Client: The target is a DUF4143 domain-containing protein from an unclassified Lentimicrobium.
Target sequence: MYSTDVGLLRYLLGINTESQISRDPLFGQIFENLVIIELLKHQLNKGEEPNLYFYRDSNHTEVDVIHQAGRQLIPIEIKSAMTFNKNFVKGVSYFQKLSPKASKGYVIYSGDLVFESDDYSVLNFVDVNRVFED
Starting binder: QPPDEFMPIEEKLARRLARFLAEARKNGSGAAEIFRAIFKYLAKSLSDKQWKRLLKYFEKYYELLAQ

The two are predicted to dock like this:
């Protein structure tokens, strides 16, 4: 009965943060995958067509998630860290310079400090579905 | 024009799953349990169409990583 997607993410983060795996290079990839799954489930629950992508170019620059919202492209970065770092915004800023369709972006992370600027919003992963709000 | 294109997010998930399985086969059971948990979670969470597409990408990337 307790199968919420956020609950699974909290469970895995709690176990892995207290153990060896929190220092494993794979932890960030696991965290990102679970956040992406939450985004996909939100869209499935609304019966919408898939509109999530990732971006990668020949310079090996990646943007974790691109959400196509109508005519806009919303860049989203996902970081497993609990302390915000300005470097987390790099992918959002890069994409906003690259694409004239780019909108305000998002940084999703594990910390509690919620924060808005003109170019991006910073959210805790519990609130990840807020990226779908206008 | 950018040299790379936008790619479906299911492909990113599949690449990450393939890396987890490859790591689990090399370095022990801890990664295998995490892989199994994520794999089961995805199978329950995705539509049949999304799941089949993800599995197709997963098989492709896993074969490239596995020797």
């Amino acid at each position: 009965m307790y199968s919420t997607d956020v609950g699974l993410l909290r469970y895995l983060l709690g176990i892995n943060t207290e153990s060896q795996i929190s220092r494993d290079p794979l932890f960030g990839q696991i965290f990102e995958n679970l956040v992406i799954i939450e985004l996909l489930k939100h869209q499935l629950n609304k019966g919408e067509e898939p509109n999530l992508y990732f971006y990668r170019d020949s310079n090996h620059t990646e943007v974790d998630v691109i959400h196509q919202a109508g005519r806009q492209l919303i860049p989203i970065e996902i970081k497993s860290a609990m302390t915000f770092n300005k470097n987390f915004v790099k992918g959002v800023s890069y994409f906003q310079k690259l694409s004239p369709k780019a909108s305000k972006g998002y940084v999703i992370y594990s910390g509690d400090l919620v924060f808005e600027s003109d170019d991006y919003s910073v959210l805790n992963f519990v609130d990840v579905n807020r990226v779908f709000e206008d | 024009q950018p040299p790379d294109e936008f790619m479906p997010i299911e492909e990113k998930l599949a690449r990450r799953l393939a890396r987890f399985l490859a790591e689990a086969r090399k370095n022990g059971s801890g990664a295998a349990e995490i892989f199994r948990a994520i794999f089961k979670y995805l199978a329950k969470s995705l539509s049949d169409k999304q799941w089949k597409r993800l599995l197709k990408y997963f098989e492709k990337y896993y074969e490239l990583l596995a020797q």
Every structure and every effect on binding discussed here is computed, not measured.

Client: The first mutant combines R15Q in the binder's first helix with S45A in its second. What do the old residues do?

Consultant: Arg15 packs on the target's Phe54 and forms a salt bridge with Glu62, but lies close to the like-charged Arg56. Ser45 packs on the target's Lys41. Together, the two mutations are predicted to strengthen binding, so both are carried forward. Gln15 has no steady target contact, Ala45 stays against Lys41, and the binder shifts slightly in its pose. Relief from the Arg15–Arg56 repulsion may help, though the pair can't be separated.

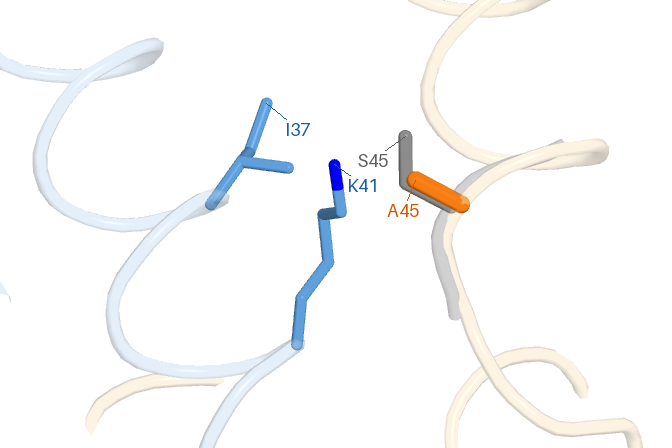
S45A in close-up, with the old side chain in gray, the new one in orange and the target's Ile37 and Lys41 in blue. These views use one predicted model apiece and draw its polar contacts as dashes; the text follows the consensus of the predictions, so the two can differ.

Client: Next, I9L, also in the first helix. What surrounds that residue?

Consultant: A greasy patch of the target: Ile36, Leu40, Leu52, Tyr53 and Phe54. The binder's backbone at position 9 also hydrogen-bonds with the backbone of Leu52. This mutation is predicted to strengthen binding, and Leu9 joins the best design so far. It keeps the backbone bond and most of the packing, trading Phe54 for Val65. Since the two side chains are equally greasy and equal in size, the difference in shape probably matters.

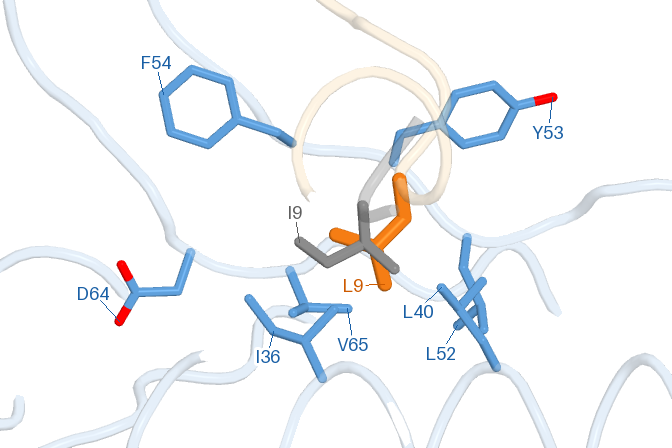
I9L beside the target's Ile36, Leu40, Leu52, Tyr53, Phe54, Asp64 and Val65.

Client: And R16M, further along the same helix?

Consultant: Arg16 forms a salt bridge with the target's Glu32, hydrogen-bonds to Asn33 and packs on Asn33 and Ile36. Replacing it is predicted to weaken binding, so Arg16 stays. Met16 still packs on Glu32, Asn33 and Ile36, but it has no charge with which to answer Glu32, which is the likely cost.

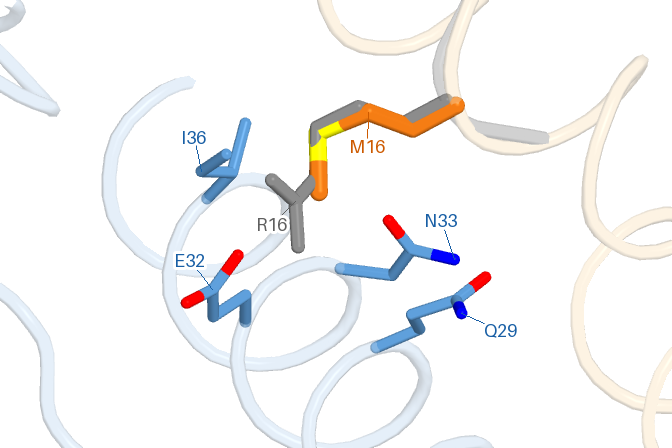
R16M beside the target's Gln29, Glu32, Asn33 and Ile36.

Client: What about F20L, one turn further on?

Consultant: Phe20 lies across the target's Leu26, Gln29 and Ile30. With leucine there, the mutant is predicted to weaken binding, and the best design so far keeps Phe20. Leu20 holds on to Leu26 and Ile30 but loses Gln29, and nearby Glu23 loses its hydrogen bond to Gln29 as well. The smaller, non-aromatic side chain probably covers less of the target.

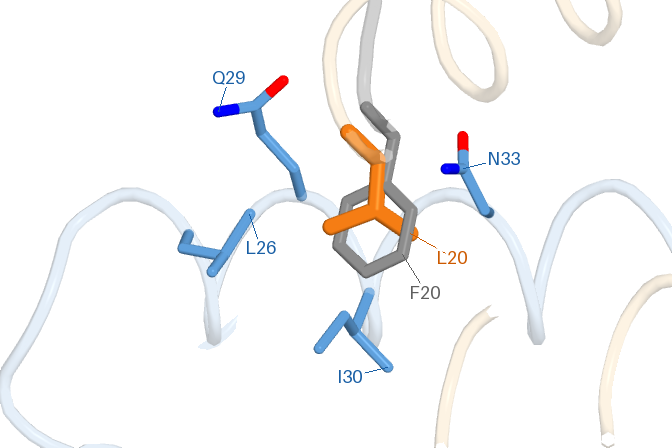
F20L beside the target's Leu26, Gln29, Ile30 and Asn33.

Client: Now the second helix, with L42A. What does Leu42 touch?

Consultant: It packs on the target's Ile37. Trimming it to alanine is predicted to strengthen binding, and Ala42 is carried forward. The small side chain still meets Ile37, while the pose shifts and Lys12 gains a salt bridge with the target's Glu62. Perhaps a smaller nonpolar residue lets the helix settle better here.

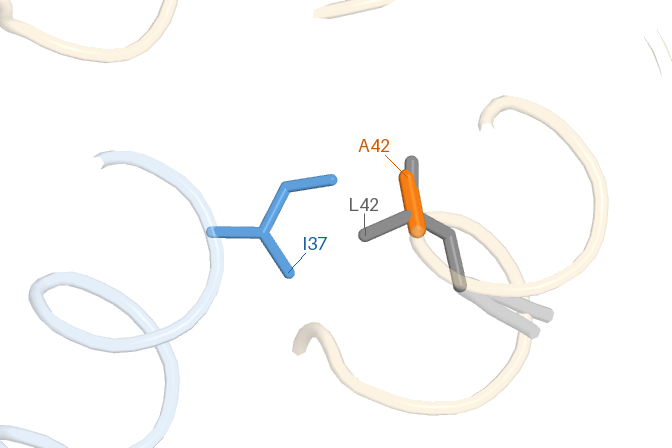
L42A beside the target's Ile37.

Client: The next mutant pairs E5G, in the loop near the start of the chain, with I34A in the second helix.

Consultant: Glu5 packs on the target's Tyr55, Arg56 and Asp57, and its backbone hydrogen-bonds with that of Arg56. Ile34 packs on Leu12, Ile15 and Ile30 of the target. The pair is predicted to weaken binding, and neither mutation is kept. Gly5 retains only the backbone bond, and Ala34 reaches only Ile30. Lost greasy contact at position 34 is a plausible cause, but this mutant can't divide the blame.

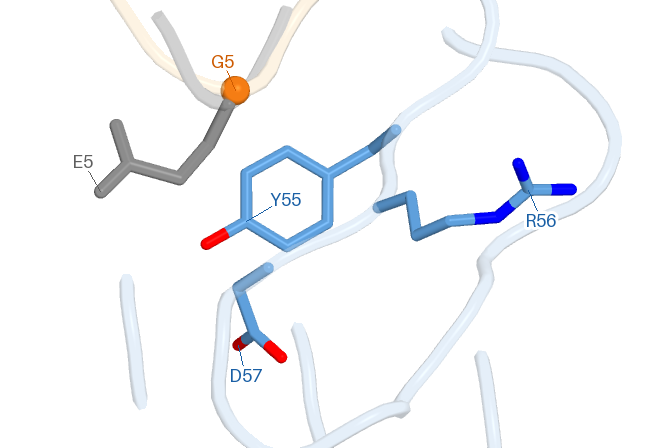
E5G beside the target's Tyr55, Arg56 and Asp57.

Client: Then E33M together with A42W, both in the second helix?

Consultant: Glu33 just grazes the target's Ile15, and Ala42 packs on Ile37. This mutant is predicted to weaken binding by a large margin, so the best design so far is unchanged. Met33 has no steady contact. Trp42 adds Asn33 to its contact with Ile37, yet Lys12 loses its salt bridge with Glu62 and Tyr41 its hydrogen bond to Glu38. The bulk of tryptophan may disturb its surroundings, though E33M could contribute.

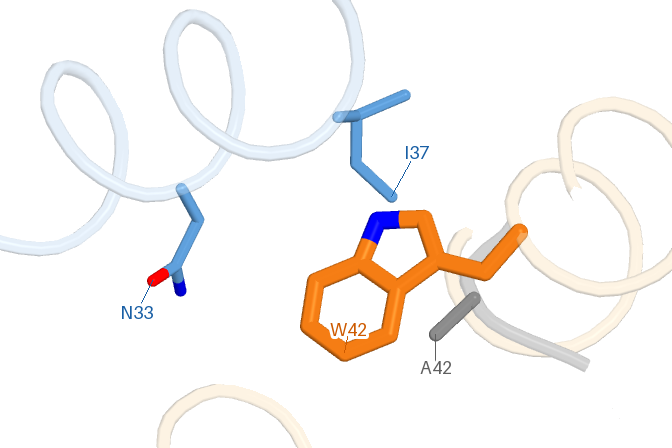
A42W beside the target's Asn33 and Ile37.

Client: K12H in the first helix comes with Q50M in the third. What is at stake?

Consultant: Lys12 forms salt bridges with the target's Glu62 and Asp64 and packs on Ile36, Phe54 and Asp64. The side chain of Gln50 hydrogen-bonds to the backbone of Leu40. Despite those ties, the mutant is predicted to strengthen binding, and both mutations are carried forward. His12 keeps only Phe54, while Met50 packs on Leu40. Greasy Met50 beside greasy Leu40 may be the helpful part, but the two changes arrive together.

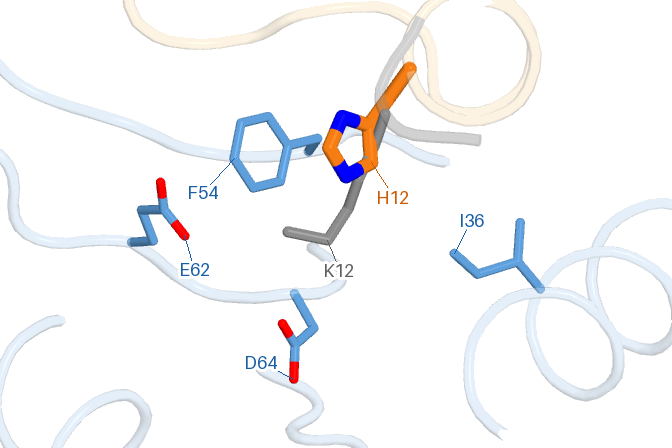
K12H beside the target's Ile36, Phe54, Glu62 and Asp64.

Client: L17N, in the first helix, looks peripheral. Does Leu17 touch anything?

Consultant: Only the edge of the target's Asn33. Even so, the mutation is predicted to weaken binding by a large margin, and Leu17 stays. Asn17 actually gains a hydrogen bond to Asn33, so the contacts don't explain the result. One possibility is that a polar residue here harms the binder's own packing.

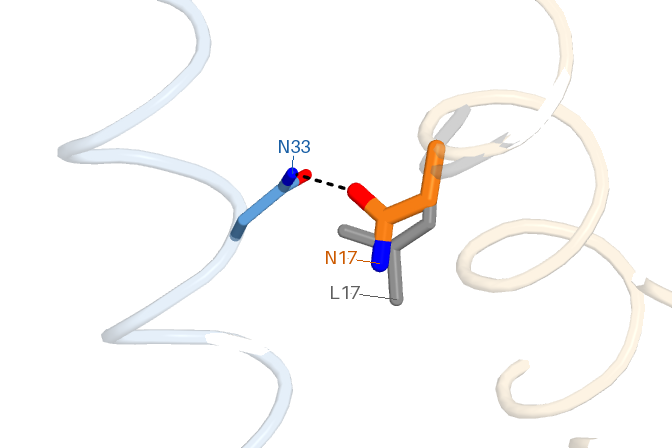
L17N beside the target's Asn33.

Client: A45V returns to the second helix. Does the extra size matter?

Consultant: Ala45 packs on the target's Lys41. The mutation is predicted to leave binding about the same, so Ala45 remains. Val45 also packs on Lys41 and finds no new partner, which may be why its added bulk brings no advantage.

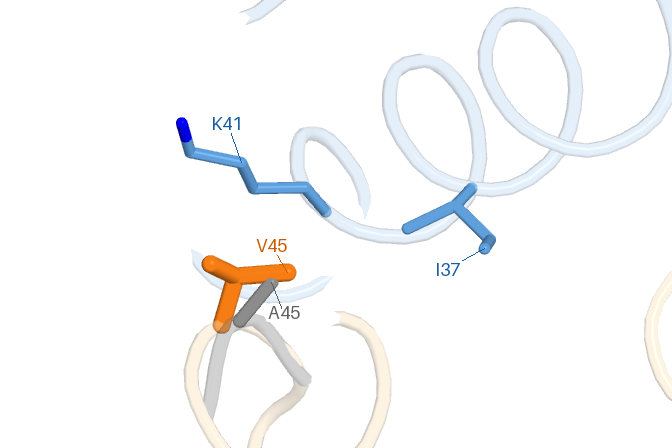
A45V beside the target's Ile37 and Lys41.

Client: The next mutant puts E5G and F20L together.

Consultant: Glu5 packs on the target's Tyr55, Arg56 and Asp57 and makes its backbone bond with Arg56; Phe20 now packs on Leu26 and Gln29. Binding is predicted to stay about the same, and neither mutation is adopted. Gly5 keeps the backbone bond alone, and Leu20 only skims Leu26 and Gln29. Ile34 gains packing on Leu26, which might compensate. The cost predicted for F20L alone, in an earlier design, doesn't show here.

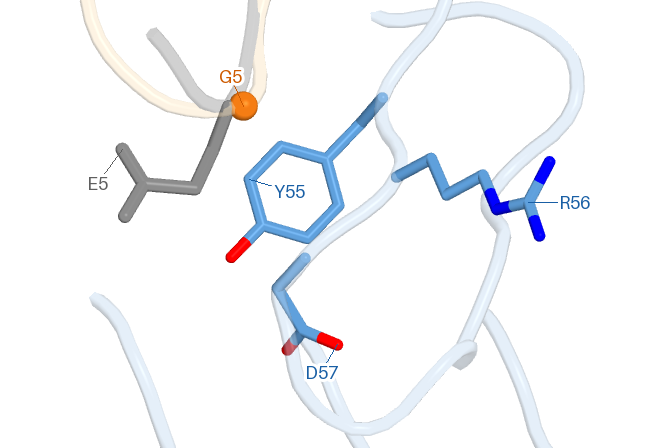
E5G beside the target's Tyr55, Arg56 and Asp57.

Client: What does M50N do to the third helix?

Consultant: Met50 packs on the target's Leu40. The mutant is predicted to weaken binding by a large margin, so Met50 is retained. The side chain of Asn50 hydrogen-bonds to the backbone of Leu44 and packs on that residue, but Leu40 is left behind. Tyr41 also loses its hydrogen bond to Glu38. A polar side chain is probably a poor replacement for greasy contact here.

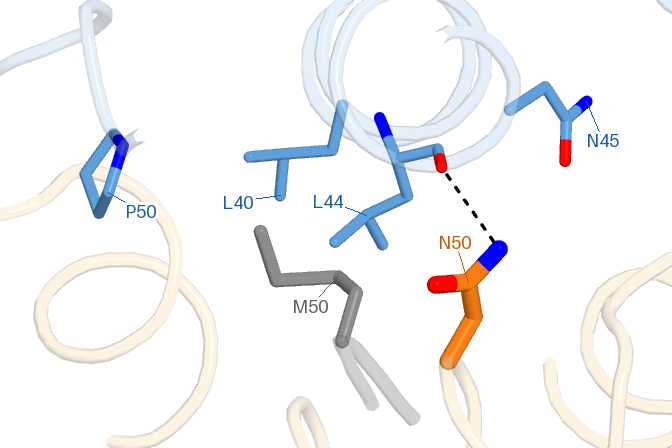
M50N beside the target's Leu40, Leu44, Asn45 and Pro50.

Client: F6M concerns the binder's short strand. What does Phe6 hold?

Consultant: A wide set of target residues: Tyr53, Tyr55, Ile66, Leu73 and Phe95. Swapping it is predicted to make little difference to binding, and the best design so far keeps Phe6. Met6 still packs on Tyr53, Tyr55 and Ile66 but gives up Leu73 and Phe95. Methionine is also large and greasy, which may be enough.

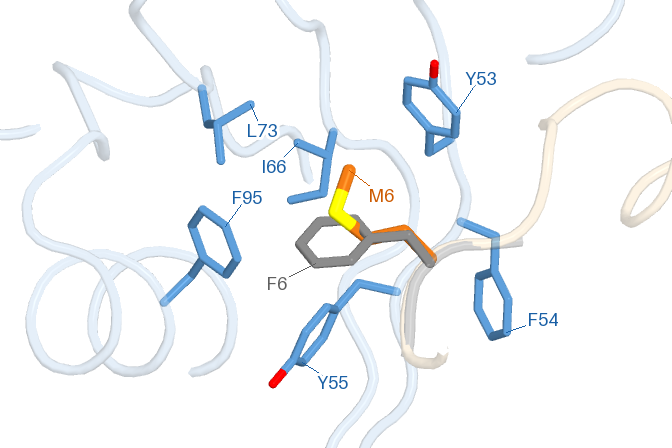
F6M beside the target's Tyr53, Phe54, Tyr55, Ile66, Leu73 and Phe95.

Client: R16M reappears, now with L17T.

Consultant: Arg16 still has its salt bridge with the target's Glu32 and its hydrogen bond to Asn33, and Leu17 only brushes Asn33. The pair is predicted to weaken binding by a large margin, and both old residues stay. Met16 makes only faint contacts, and Thr17 touches no more than Leu17 did. Losing the charge opposite Glu32 likely hurts, with the polar residue at 17 a possible second cause.

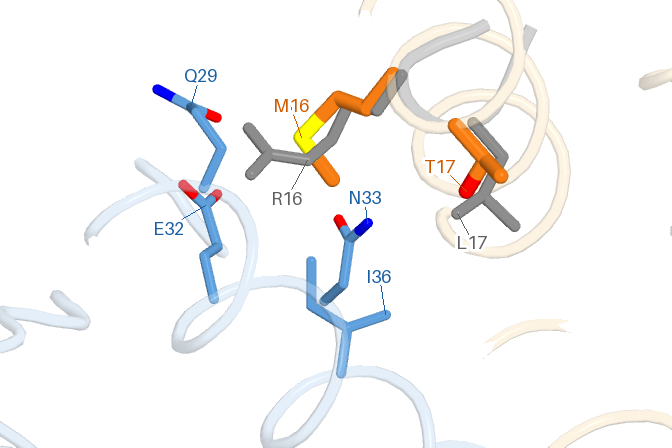
R16M and L17T beside the target's Gln29, Glu32, Asn33 and Ile36.

Client: P8V in the strand is joined by A42T in the second helix. What do they replace?

Consultant: Pro8 lightly touches the target's Leu52 and Tyr53, and Ala42 packs on Ile37. Together the mutations are predicted to weaken binding by a large margin; neither is carried forward. Val8 packs on Tyr53. Thr42 leaves Ile37 for Asp5, and its backbone hydrogen-bonds to Lys41, while Tyr41 loses its bond to Glu38. A polar residue may suit the spot by Ile37 badly, but P8V can't be cleared.

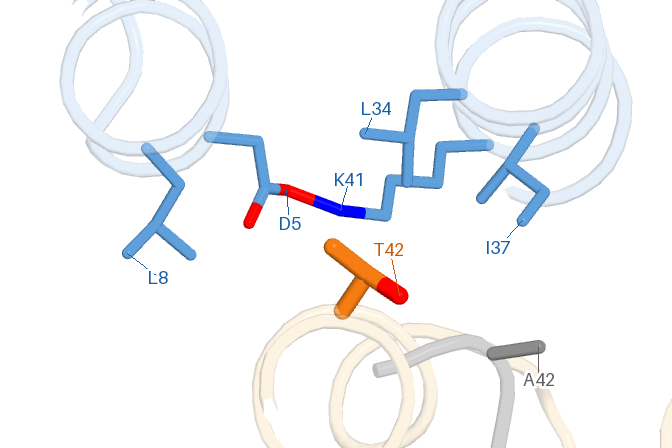
A42T beside the target's Asp5, Leu8, Leu34, Ile37 and Lys41, with the old binder laid onto the new pose.

Client: And E5I with L9V?

Consultant: Glu5 has the same three packing partners and backbone bond as before. Leu9 packs on the target's Ile36, Leu40, Leu52, Tyr53 and Val65, with its own backbone bond to Leu52. This mutant is predicted to weaken binding, so both mutations are dropped. Ile5 keeps only its backbone bond, whereas Val9 retains every listed contact. Valine's smaller size might matter, but the contacts don't settle which change is responsible.

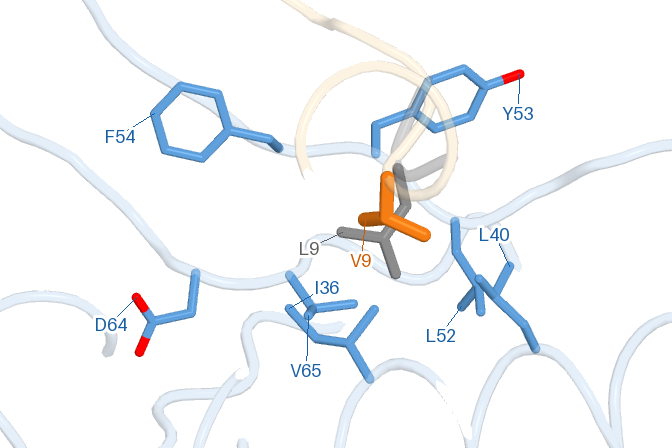
L9V beside the target's Ile36, Leu40, Leu52, Tyr53, Phe54, Asp64 and Val65.

Client: P2A sits in the loop at the very start of the binder. Is Pro2 doing much?

Consultant: It packs on the target's Tyr53. Its replacement is predicted to leave binding essentially unchanged, and Pro2 is kept. Ala2 has no steady target contact, so the one that Pro2 makes probably contributes little.

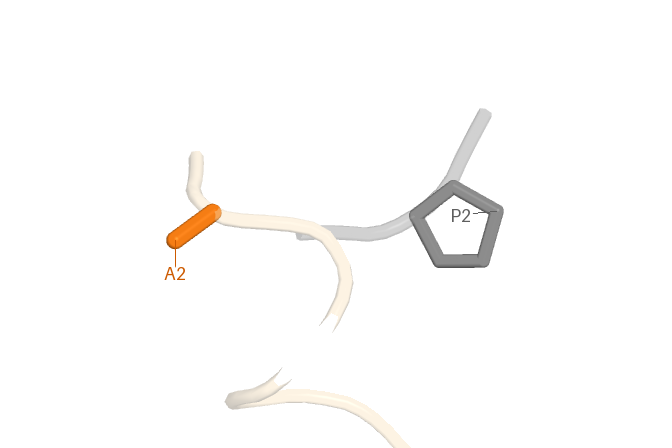
P2A, with the old binder laid onto the new pose and no target residue close enough to be drawn.

Client: P8D tests the strand again, this time alone.

Consultant: Pro8 lightly touches the target's Leu52 and Tyr53. Aspartate here is predicted to weaken binding by a large margin, and Pro8 stays. Asp8 makes similarly light contacts with Pro50, Leu52 and Tyr53. Placing a negative charge beside largely greasy neighbors is a likely problem.

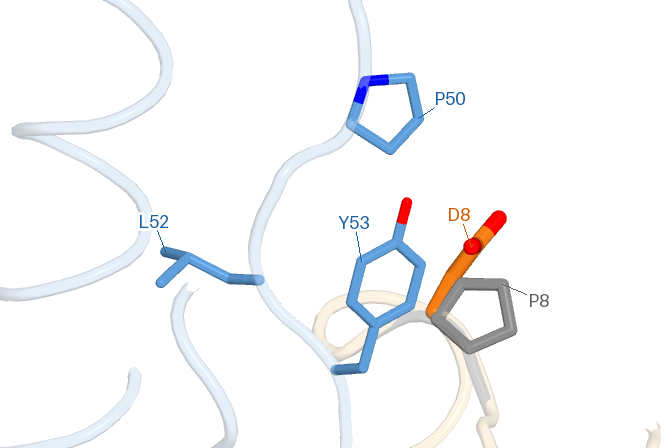
P8D beside the target's Pro50, Leu52 and Tyr53.

Client: Which design is the overall best?

Consultant: The mutant that brought in K12H and Q50M, which also carries R15Q, S45A, I9L and L42A. Compared with the starting design, it is predicted to strengthen binding by a large margin.
Overall best binder: QPPDEFMPLEEHLAQRLARFLAEARKNGSGAAEIFRAIFKYAAKALSDKMWKRLLKYFEKYYELLAQ

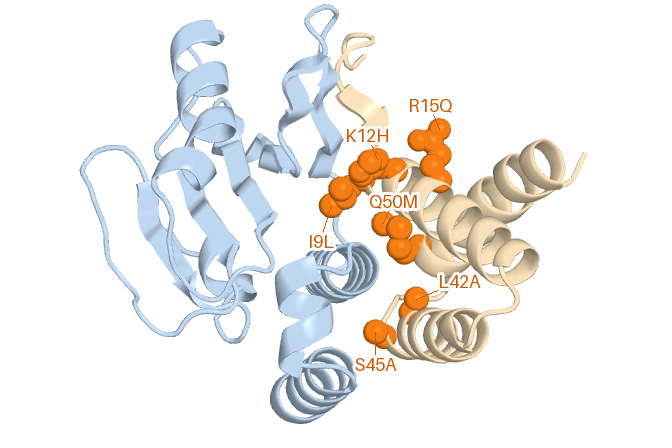
The whole complex, with the target in pale blue, the binder in pale orange and the side chains that differ from the start as orange spheres.

Client: So what does this target want from a binder?

Consultant: The predictions favor greasy side chains along most of the interface. Position 9 should carry leucine, against Ile36, Leu40, Leu52 and Tyr53 of the target. Position 6 needs something large and greasy, with phenylalanine and methionine about equal. Position 50 favors methionine against Leu40, and asparagine is a poor substitute. Phenylalanine is the safer choice at 20, though its advantage over leucine is not consistent.

Position 16 is the polar exception: arginine, which pairs with the target's Glu32, is favored over methionine. Position 42 appears to want a small, nonpolar residue beside Ile37. Alanine is favored over leucine there, while tryptophan and threonine appear only in mutants that fare badly, each with a second mutation. At 45, alanine and valine are predicted to do equally well.

Light contact does not make a position free to change. Polar residues at 17 and a negative charge at 8 are best avoided. Position 2 looks tolerant, and the side chain at 5 may be too, although its mutations were only tried alongside others. Position 34 probably merits a greasy residue larger than alanine, with the same reservation. Nor is every salt bridge worth keeping: the best design gives up those of Arg15 and Lys12, though each was replaced together with another residue.